Interviewer: The target is a bacterial antibiotic biosynthesis monooxygenase: MTFWSMLTTKVDADAAASTIDVFVKRRCIEESAETIPGFRHGQLLQSTEDPGVLCVLCSWDDKASYQQWLDSPLRAAQFPDLQGINASDLVTGMFETVHDVAKP

The starting antibody Fv, numbered sequentially along each chain, is: VH: QVQLQQPGAELVKPGASVKMSCKASGYTYTRDEVTWVKQRPGQGLEWIGDILTDILFRNYNEKFKSKATLTVDTSSSTAYMQLRSLTSEDSAVYYCARRPKPSFTFTHGKEYWGQGTSVTVSS VL: DIVLTQSPVSLAVSLGQRATISCRASESLLSNSYNRLYWYQQKPGQAPKLLIYRASNLESGIPARFSGSGSRTDFTLTIHPVEADDVATYYCQQSVTNPKTFGGGTKLEIK

Structure prediction before any mutation:
């Protein structure tokens, strides 16, 4: 069953655009897609209610695939470019798909 | 009762490395923000860095980037700090502090402190 | 780096009186609608203990005679009434930007 990872942070609204730009230019999601065979899909999302709330939502073949990314030296190499994100402002979630509906 | 266990003392030679642990007990959360702090004798407090134990996101004070490595054993929820290339300036007490981070919330979790590891670097 | 300047460096206060400790930041500590200023107590030979988080919130298990106030760059820790158990060094700490930084400390004594 598909495994999902959620990482949400909150920044000041006027810092949201620059935070998005740093994340996209660093290719944080792209590197996971390129290096982890069990990667399926990933998005950087911005809240429509609070523009400072940003969420990285990814899907994986299983939890082990996500764990491979968490343990990757390539992921760790991204952290110096992401030090503007305060660890205390990160909220995490992990999910398994238990019901799946797709529009034909 | 929550307790953070750190080794009490380490005597090491210049140029060597030391790896110290921070293990929580009496603790119901599986996700923590772990912070490491240095205090030289008679001096104030200096932030080394932090690590999130569930996703391994790490931040370092630039001053310590080439000195310290923060890791976690996720199966035991034990945090580690390794200091390398030790000099006399590394002689200090090193504290860990842990704050649980419940899922799906920005809520402040109670912060707990270890009693520190005293590192003495002697020639 | 954000510099935190504490004053006074030390103070002596009679039992039952008010102690006031100041922390001034070189930049605003307001981030995500919170003042990211923390107050710690450290007794000799002991680890720091968190008293106040986000400028004015009392940590769980800390007596209500400790309180924090202030915003942006100017912050105050107040202890009232002062008790013998309050003899310690007090530190402010910011968590707005890396590196996280501490003030130089304020020693509280009973006179």
């Amino acid at each position: 069953m598909t495994f999902w990872s959620m990482l949400t942070t909150k920044v000041d609204a006027d810092a949201a655009a620059s935070t998005i730009d740093v994340f996209v230019k660093r290719r944080c999601i792209e590197e996971s897609a390129e290096t982890i065979p069990g990667f399926r899909h990933g998005q950087l999302l911005q809240s429509t209610e609070d523009p400072g709330v940003l969420c990285v939502l990814c899907s994986w073949d299983d939890k082990a695939s996500y764990q491979q990314w968490l343990d990757s030296p390539l992921r760790a190499a991204q952290f110096p470019d992401l030090q503007g994100i305060n660890a205390s402002d990160l909220v995490t979630g992990m999910f398994e798909t238990v019901h799946d509906v797709a529009k034909p | 009762q929550v307790q953070l266990q750190q080794p009490g003392a380490e005597l090491v030679k210049p140029g060597a490395s030391v790896k110290m642990s921070c293990k929580a007990s009496g603790y119901t959360y599986t996700r923590d923000e772990v912070t490491w702090v240095k205090q030289r004798p008679g001096q104030g407090l200096e932030w080394i860095g932090d690590i999130l134990t569930d996703i391994l996101f790490r931040n370092y004070n630039e001053k310590f980037k080439s000195k310290a490595t923060l890791t976690v054993d996720t199966s035991s929820s034990t945090a580690y700090m390794q200091l390398r290339s030790l000099t006399s300036e590394d002689s200090a007490v090193y504290y860990c502090a842990r704050r649980p981070k419940p899922s799906f919330t920005f809520t402040h979790g109670k912060e707990y402190w270890g009693q520190g590891t005293s590192v003495t670097v002697s020639s | 780096d954000i510099v935190l300047t504490q004053s006074p460096v030390s103070l002596a206060v009679s039992l039952g009186q008010r102690a006031t400790i100041s922390c001034r930041a070189s930049e605003s500590l307001l981030s995500n609608s919170y003042n990211r200023l923390y107050w710690y107590q450290q007794k000799p030979g002991q680890a720091p203990k968190l008293l106040i988080y986000r400028a004015s919130n009392l940590e769980s298990g800390i007596p209500a005679r400790f309180s924090g106030s202030g915003s942006r760059t100017d912050f105050t820790l107040t202890i009232h009434p002062v008790e013998a158990d309050d003899v310690a060094t007090y530190y402010c700490q910011q968590s707005v930007t890396n590196p996280k930084t501490f003030g130089g400390g304020t020693k509280l004594e009973i006179k």

Designer: Every structure and binding outcome here is computed rather than measured.

Interviewer: Are heavy isoleucine 55 to tyrosine, heavy leucine 56 to proline and light asparagine 32 to threonine likely to make the binder stickier?

Designer: No, likely far less sticky. Originally, heavy Ile55 nestles against target Leu7, Leu70 and Thr92, and light Asn32 hydrogen-bonds to target Lys10, Asp12 and Asp89. The candidate has no reliable pose, so the cause is uncertain.

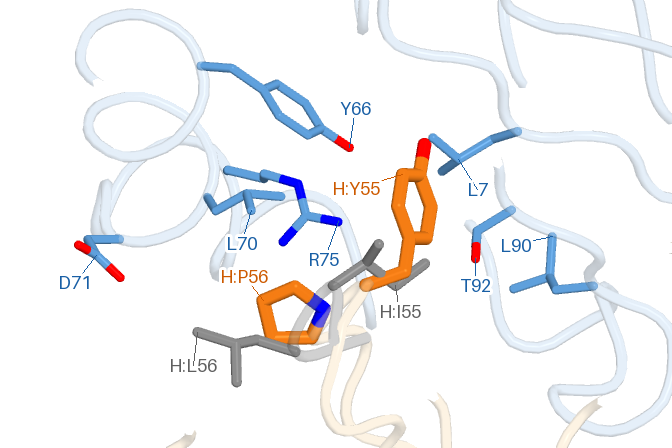
Heavy Tyr55 and Pro56, overlaid on the earlier pose near target Leu70 and Arg75, with old side chains gray, new ones orange and the target blue. In every panel, a dashed line is a polar contact in that particular model; only those that persist from model to model count as bonds in the text.

Interviewer: With heavy phenylalanine 57 to tyrosine, heavy arginine 58 to lysine and light serine 31 to lysine, is it a weaker or stronger partner?

Designer: Much weaker, it appears. The pose shifts, heavy Tyr57 loses the phenylalanine's contacts with target Leu82 and Leu90, and heavy Lys58 lets go of target Phe79. A hydroxyl may suit this greasy patch poorly.

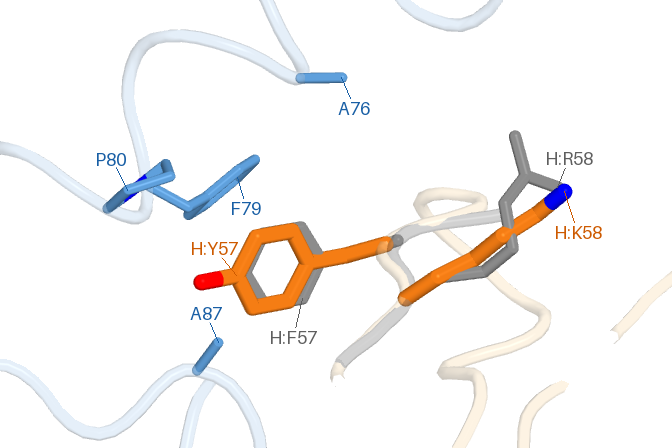
Heavy Tyr57 and Lys58 near target Phe79, with the old binder overlaid on the new pose.

Interviewer: In the model, do heavy phenylalanine 104 to leucine, light arginine 36 to aspartate and light valine 96 to leucine tighten or loosen the complex?

Designer: Neither; the modelled complex is about as tight. Heavy Leu104 keeps target Met6 and Phe95 and adds a backbone bond to target Thr92. Light Asp36 turns a salt bridge with target Asp89 into a meeting of like charges. Gains and losses may cancel.

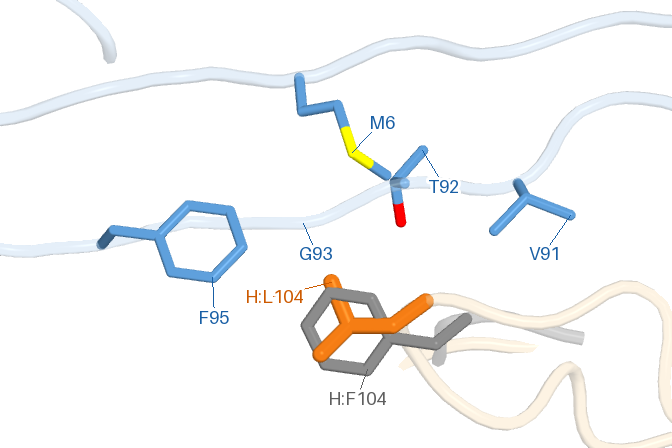
Heavy Phe104 to leucine, beside target Met6 and Phe95.

Interviewer: With heavy proline 100 to leucine, heavy serine 103 to leucine and light arginine 36 to lysine, would it lose grip?

Designer: No, its predicted grip tightens, and this becomes the template. Light Lys36 preserves the salt bridge, while neither leucine steadily touches the target. Elsewhere, heavy Arg31 bonds to target Thr92, heavy Phe57 reaches target Ile85, and light Lys100 bonds to target Asn86. No single replacement can be credited.

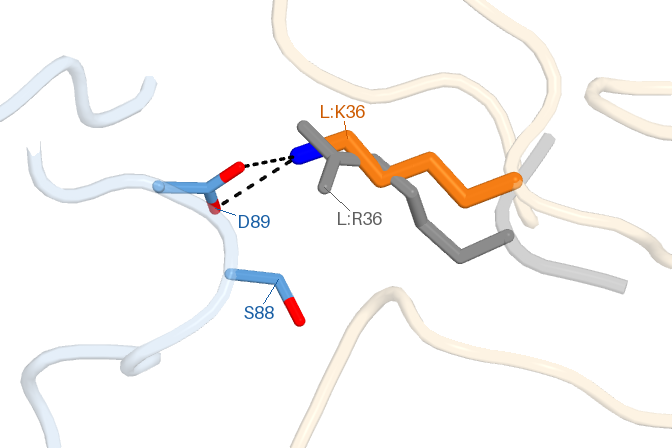
Light Arg36 to lysine, beside target Asp89.

Interviewer: Explain what heavy isoleucine 55 to valine, phenylalanine 57 to leucine and phenylalanine 104 to leucine do to binding.

Designer: They impair predicted binding. Heavy Val55 loses target Leu7 and Leu70, heavy Leu57 keeps only two of its partners, target Phe79 and Ile85, and heavy Leu104 slips to target Val91. Together, the smaller side chains probably leave hydrophobic surface uncovered.

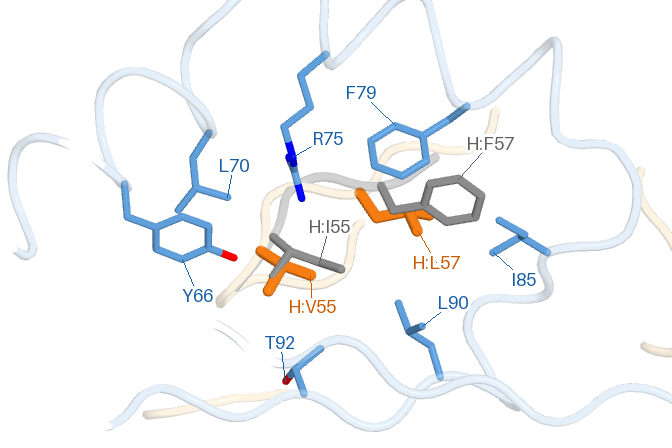
Heavy Val55 and Leu57, near target Leu70, Phe79 and Ile85.

Interviewer: Are heavy glutamate 33 to glutamine, lysine 101 to glutamate and phenylalanine 104 to leucine likely to make it stickier?

Designer: No, likely far less sticky. Heavy Lys101 donates hydrogen bonds to the backbone of target Ala87, Ser88 and Leu90, which glutamate cannot do. Heavy Gln33 also loses the bond to target Ser88, and heavy Leu104 merely grazes the surface.

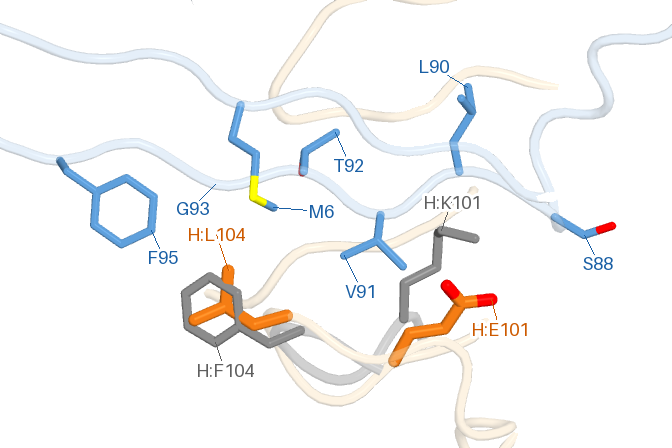
Heavy Glu101 and Leu104, near target Leu90 and Phe95.

Interviewer: Is the heavy leucine 52 to tyrosine candidate a weaker or stronger partner?

Designer: Much weaker, it appears. Tyrosine keeps the leucine's contacts with target Ala87 and Leu90 and adds bonds to the target backbone. However, heavy Glu33, Ile55 and Phe57 each lose a packing contact, so the ring may crowd its neighbours.

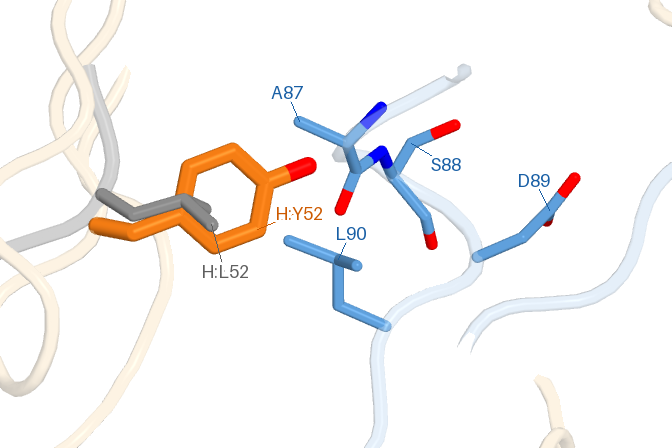
Heavy Leu52 to tyrosine, beside target Ala87, Ser88 and Leu90.

Interviewer: Do heavy arginine 31 to glutamine, arginine 99 to serine and threonine 105 to aspartate tighten or loosen the modelled complex?

Designer: They loosen it. Heavy Gln31 bonds to the target backbone but loses arginine's hold on the side chain of target Thr92. The other two positions hardly make contact. The added net negative charge may be unwelcome near target Asp89.

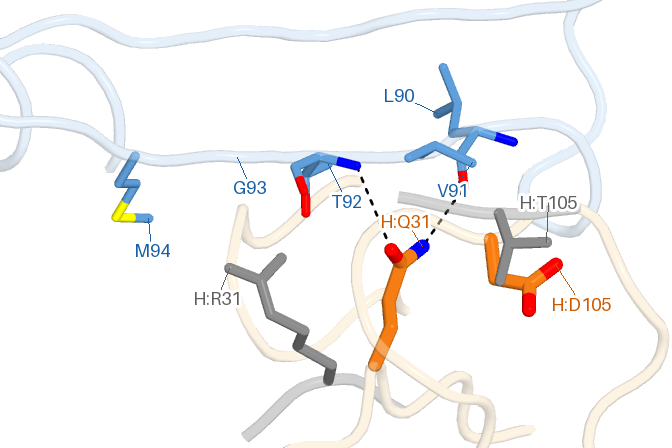
Heavy Gln31 and Asp105, near target Val91 and Thr92.

Interviewer: With heavy isoleucine 55 to arginine, light serine 31 to alanine and light asparagine 32 to glycine, would it lose grip?

Designer: Yes, its predicted grip loosens sharply, and no dependable pose emerges. Arginine brings charge to a hydrophobic site near target Arg75, while the light replacements remove polar side chains beside target Lys10 and Asp12. Either could contribute.

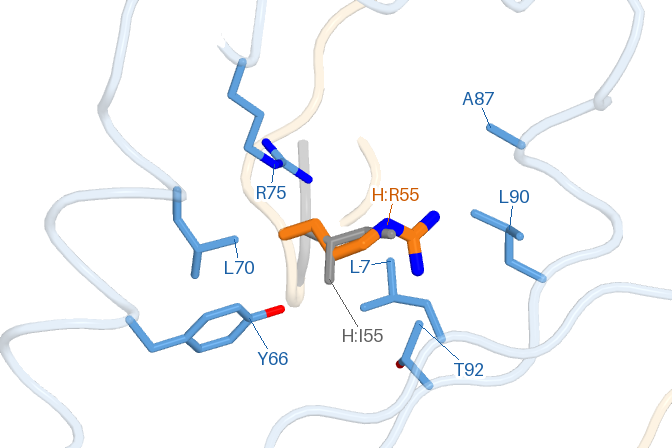
Heavy Ile55 to arginine, near target Leu70 and Arg75.

Interviewer: Explain what heavy arginine 31 to asparagine, heavy phenylalanine 57 to leucine and light serine 95 to lysine do.

Designer: They greatly impair predicted binding. Heavy Leu57 retains only target Phe79, heavy Asn31 loses the backbone of target Thr92, and light Lys95 loses its bond to target Asn86. Again, leucine seems too small for the phenylalanine's patch.

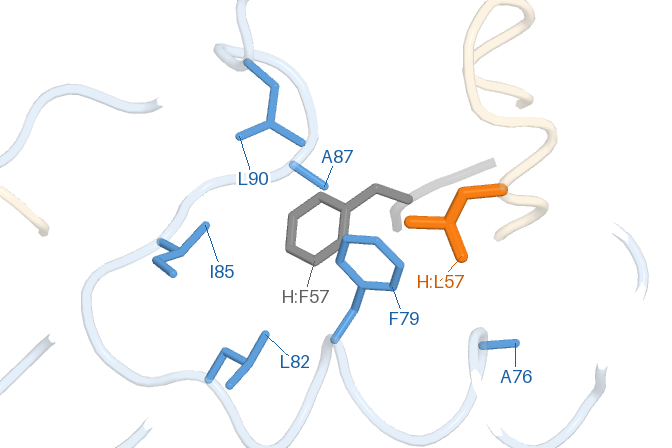
Heavy Phe57 to leucine, near target Phe79, Leu82 and Ile85.

Interviewer: Is heavy isoleucine 55 to valine, alone, likely to make it stickier?

Designer: No, likely about unchanged. Valine gives up target Leu70 but keeps target Leu7, Thr92 and the backbone bond to Arg75. A slightly smaller branched hydrophobe seems sufficient.

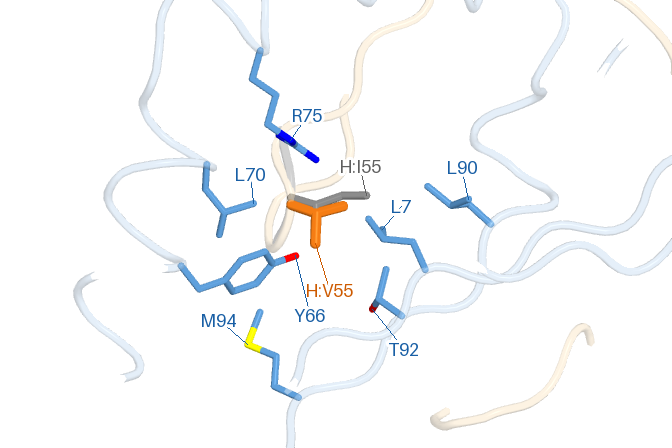
Heavy Ile55 to valine, near target Leu7, Leu70 and Thr92.

Interviewer: With heavy isoleucine 55 to glutamine, asparagine 59 to leucine and lysine 101 to valine, is it a weaker or stronger partner?

Designer: Much weaker, it appears, with no trustworthy pose to inspect. A hydrophobic contact turns polar, and the side chains bonding to target Gln83 and the backbone around target Ser88 turn nonpolar. Any of these mismatches might matter.

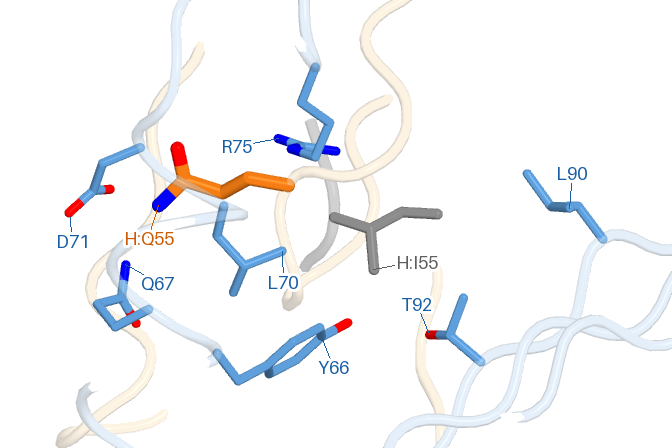
Heavy Ile55 to glutamine, near target Leu70 and Thr92.

Interviewer: Does light serine 95 to threonine tighten or loosen the modelled complex?

Designer: Neither; it is essentially unchanged. The bond to target Asn86 comes from the binder's backbone, and threonine preserves it.

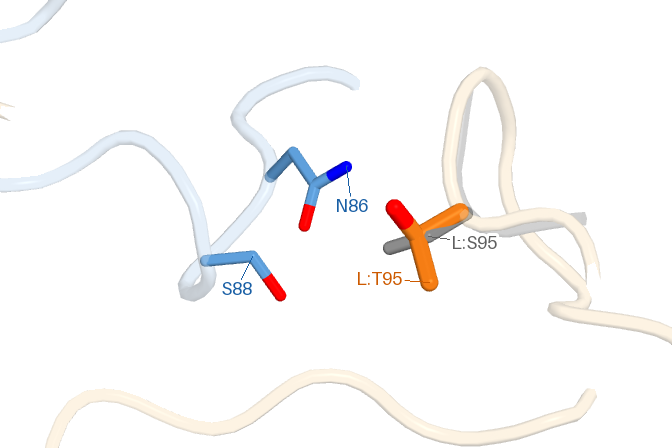
Light Ser95 to threonine, beside target Asn86.

Interviewer: With only heavy phenylalanine 104 to leucine, would it lose grip?

Designer: No, its predicted grip tightens, making this the template. Leucine touches target Met6 and Phe95 just as phenylalanine does. Light Lys100 gains a bond to target Ser88, while heavy Arg31 loses one to target Thr92. The contacts don't clearly explain the gain.

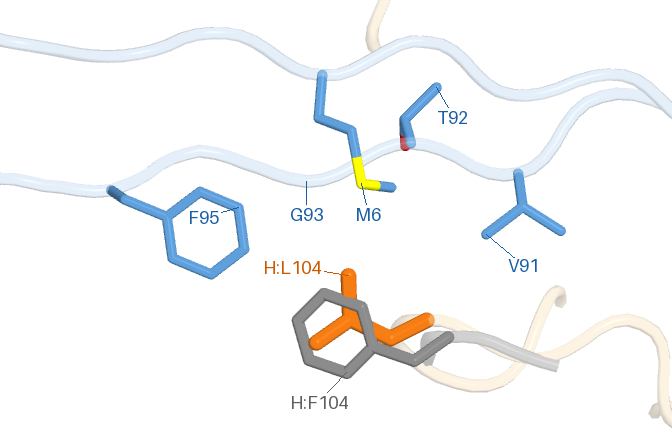
Heavy Phe104 to leucine, near target Met6, Val91 and Phe95.

Interviewer: Explain what heavy leucine 56 to tyrosine, threonine 105 to serine and phenylalanine 106 to tryptophan do.

Designer: They enhance predicted binding, and all three enter the template. Where leucine only brushed the target, heavy Tyr56 rests on target Leu70 and bonds to Gln67. Heavy Trp106 keeps the phenylalanine's contacts, adds target Val53 and bonds to the backbone of target Asp89. Heavy Ser105 stays peripheral. Both rings offer a broad face and a hydrogen-bond donor, so either may help.

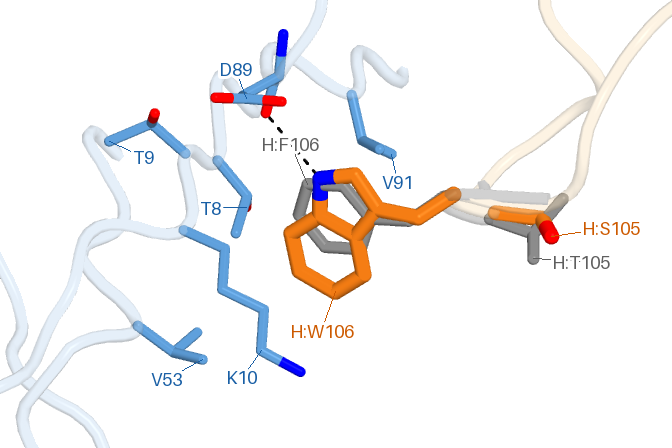
Heavy Trp106 and Ser105, near target Val53, Asp89 and Val91.

Interviewer: Is heavy tyrosine 56 to isoleucine likely to make it stickier?

Designer: No, likely less sticky. Isoleucine makes a backbone bond to target Arg75 but loses target Gln67 and Leu70, and neighbouring contacts fall away too. That suggests tyrosine's reach and hydroxyl are useful.

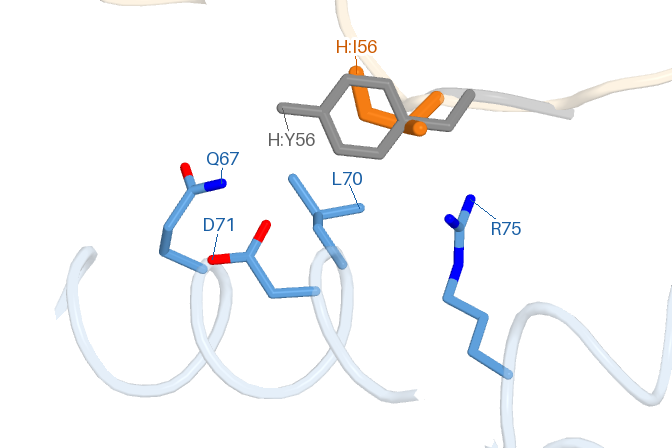
Heavy Tyr56 to isoleucine, near target Gln67, Leu70 and Arg75.

Interviewer: With heavy glutamate 33 to arginine, leucine 104 to phenylalanine and tryptophan 106 to phenylalanine, is it a weaker or stronger partner?

Designer: Much weaker, it appears. Heavy Phe106 gives up target Val53 and the backbone bond to Asp89. Heavy Arg33 bonds to target Ser88 but no longer packs against it, and heavy Leu52 and Phe57 lose contacts. Heavy Phe104 also undoes an earlier gain, so the cost may be shared.

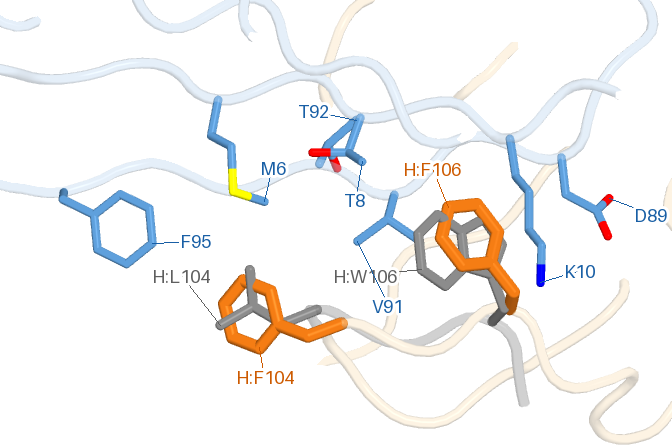
Heavy Phe104 and Phe106, near target Met6, Asp89 and Val91.

Interviewer: Does heavy arginine 58 to isoleucine tighten or loosen the modelled complex?

Designer: Neither, so the template stays. The contact with target Phe79 goes, but the backbone bond to target Gln83 remains, suggesting this side chain matters little.

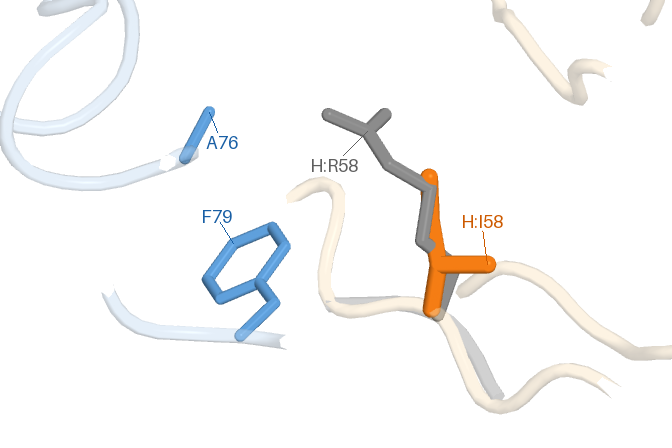
Heavy Arg58 to isoleucine, near target Phe79.

Interviewer: Which design comes out best?

Designer: The template with heavy Tyr56, Leu100, Leu103, Leu104, Ser105 and Trp106, plus light Lys36. It is predicted to bind far better than the start, with a confidently modelled interface: VH: QVQLQQPGAELVKPGASVKMSCKASGYTYTRDEVTWVKQRPGQGLEWIGDILTDIYFRNYNEKFKSKATLTVDTSSSTAYMQLRSLTSEDSAVYYCARRLKPLLSWTHGKEYWGQGTSVTVSS VL: DIVLTQSPVSLAVSLGQRATISCRASESLLSNSYNKLYWYQQKPGQAPKLLIYRASNLESGIPARFSGSGSRTDFTLTIHPVEADDVATYYCQQSVTNPKTFGGGTKLEIK

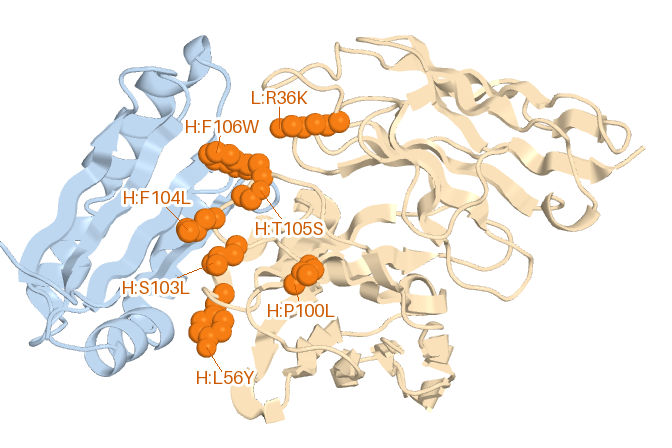
The final complex, with the target pale blue, the binder pale orange and changed side chains as orange spheres.

Interviewer: What does this target want from a binder?

Designer: The predictions favor well-fitted hydrophobic side chains in two heavy loops. In CDR-H2, that means Leu52 against target Ala87 and Leu90, isoleucine or valine at 55 against target Leu7, Tyr56 reaching target Gln67, and Phe57 covering target Phe79, Leu82 and Ile85. In CDR-H3, it means Leu104 against target Met6 and Phe95, and Trp106 across target Thr9, Val53 and Val91.

They also favor keeping the polar contacts: heavy Glu33 and Lys101 around target Ser88, light Ser31 and Asn32 near target Asp12, and a positive charge at light 36 facing target Asp89. Heavy 58 and light 95 tolerate some change.

Avoid tyrosine at heavy 52 and isoleucine at heavy 56. Bulky or polar residues at heavy 55, and replacing heavy Phe57 or Lys101, also look risky, though that evidence comes only from combined replacements.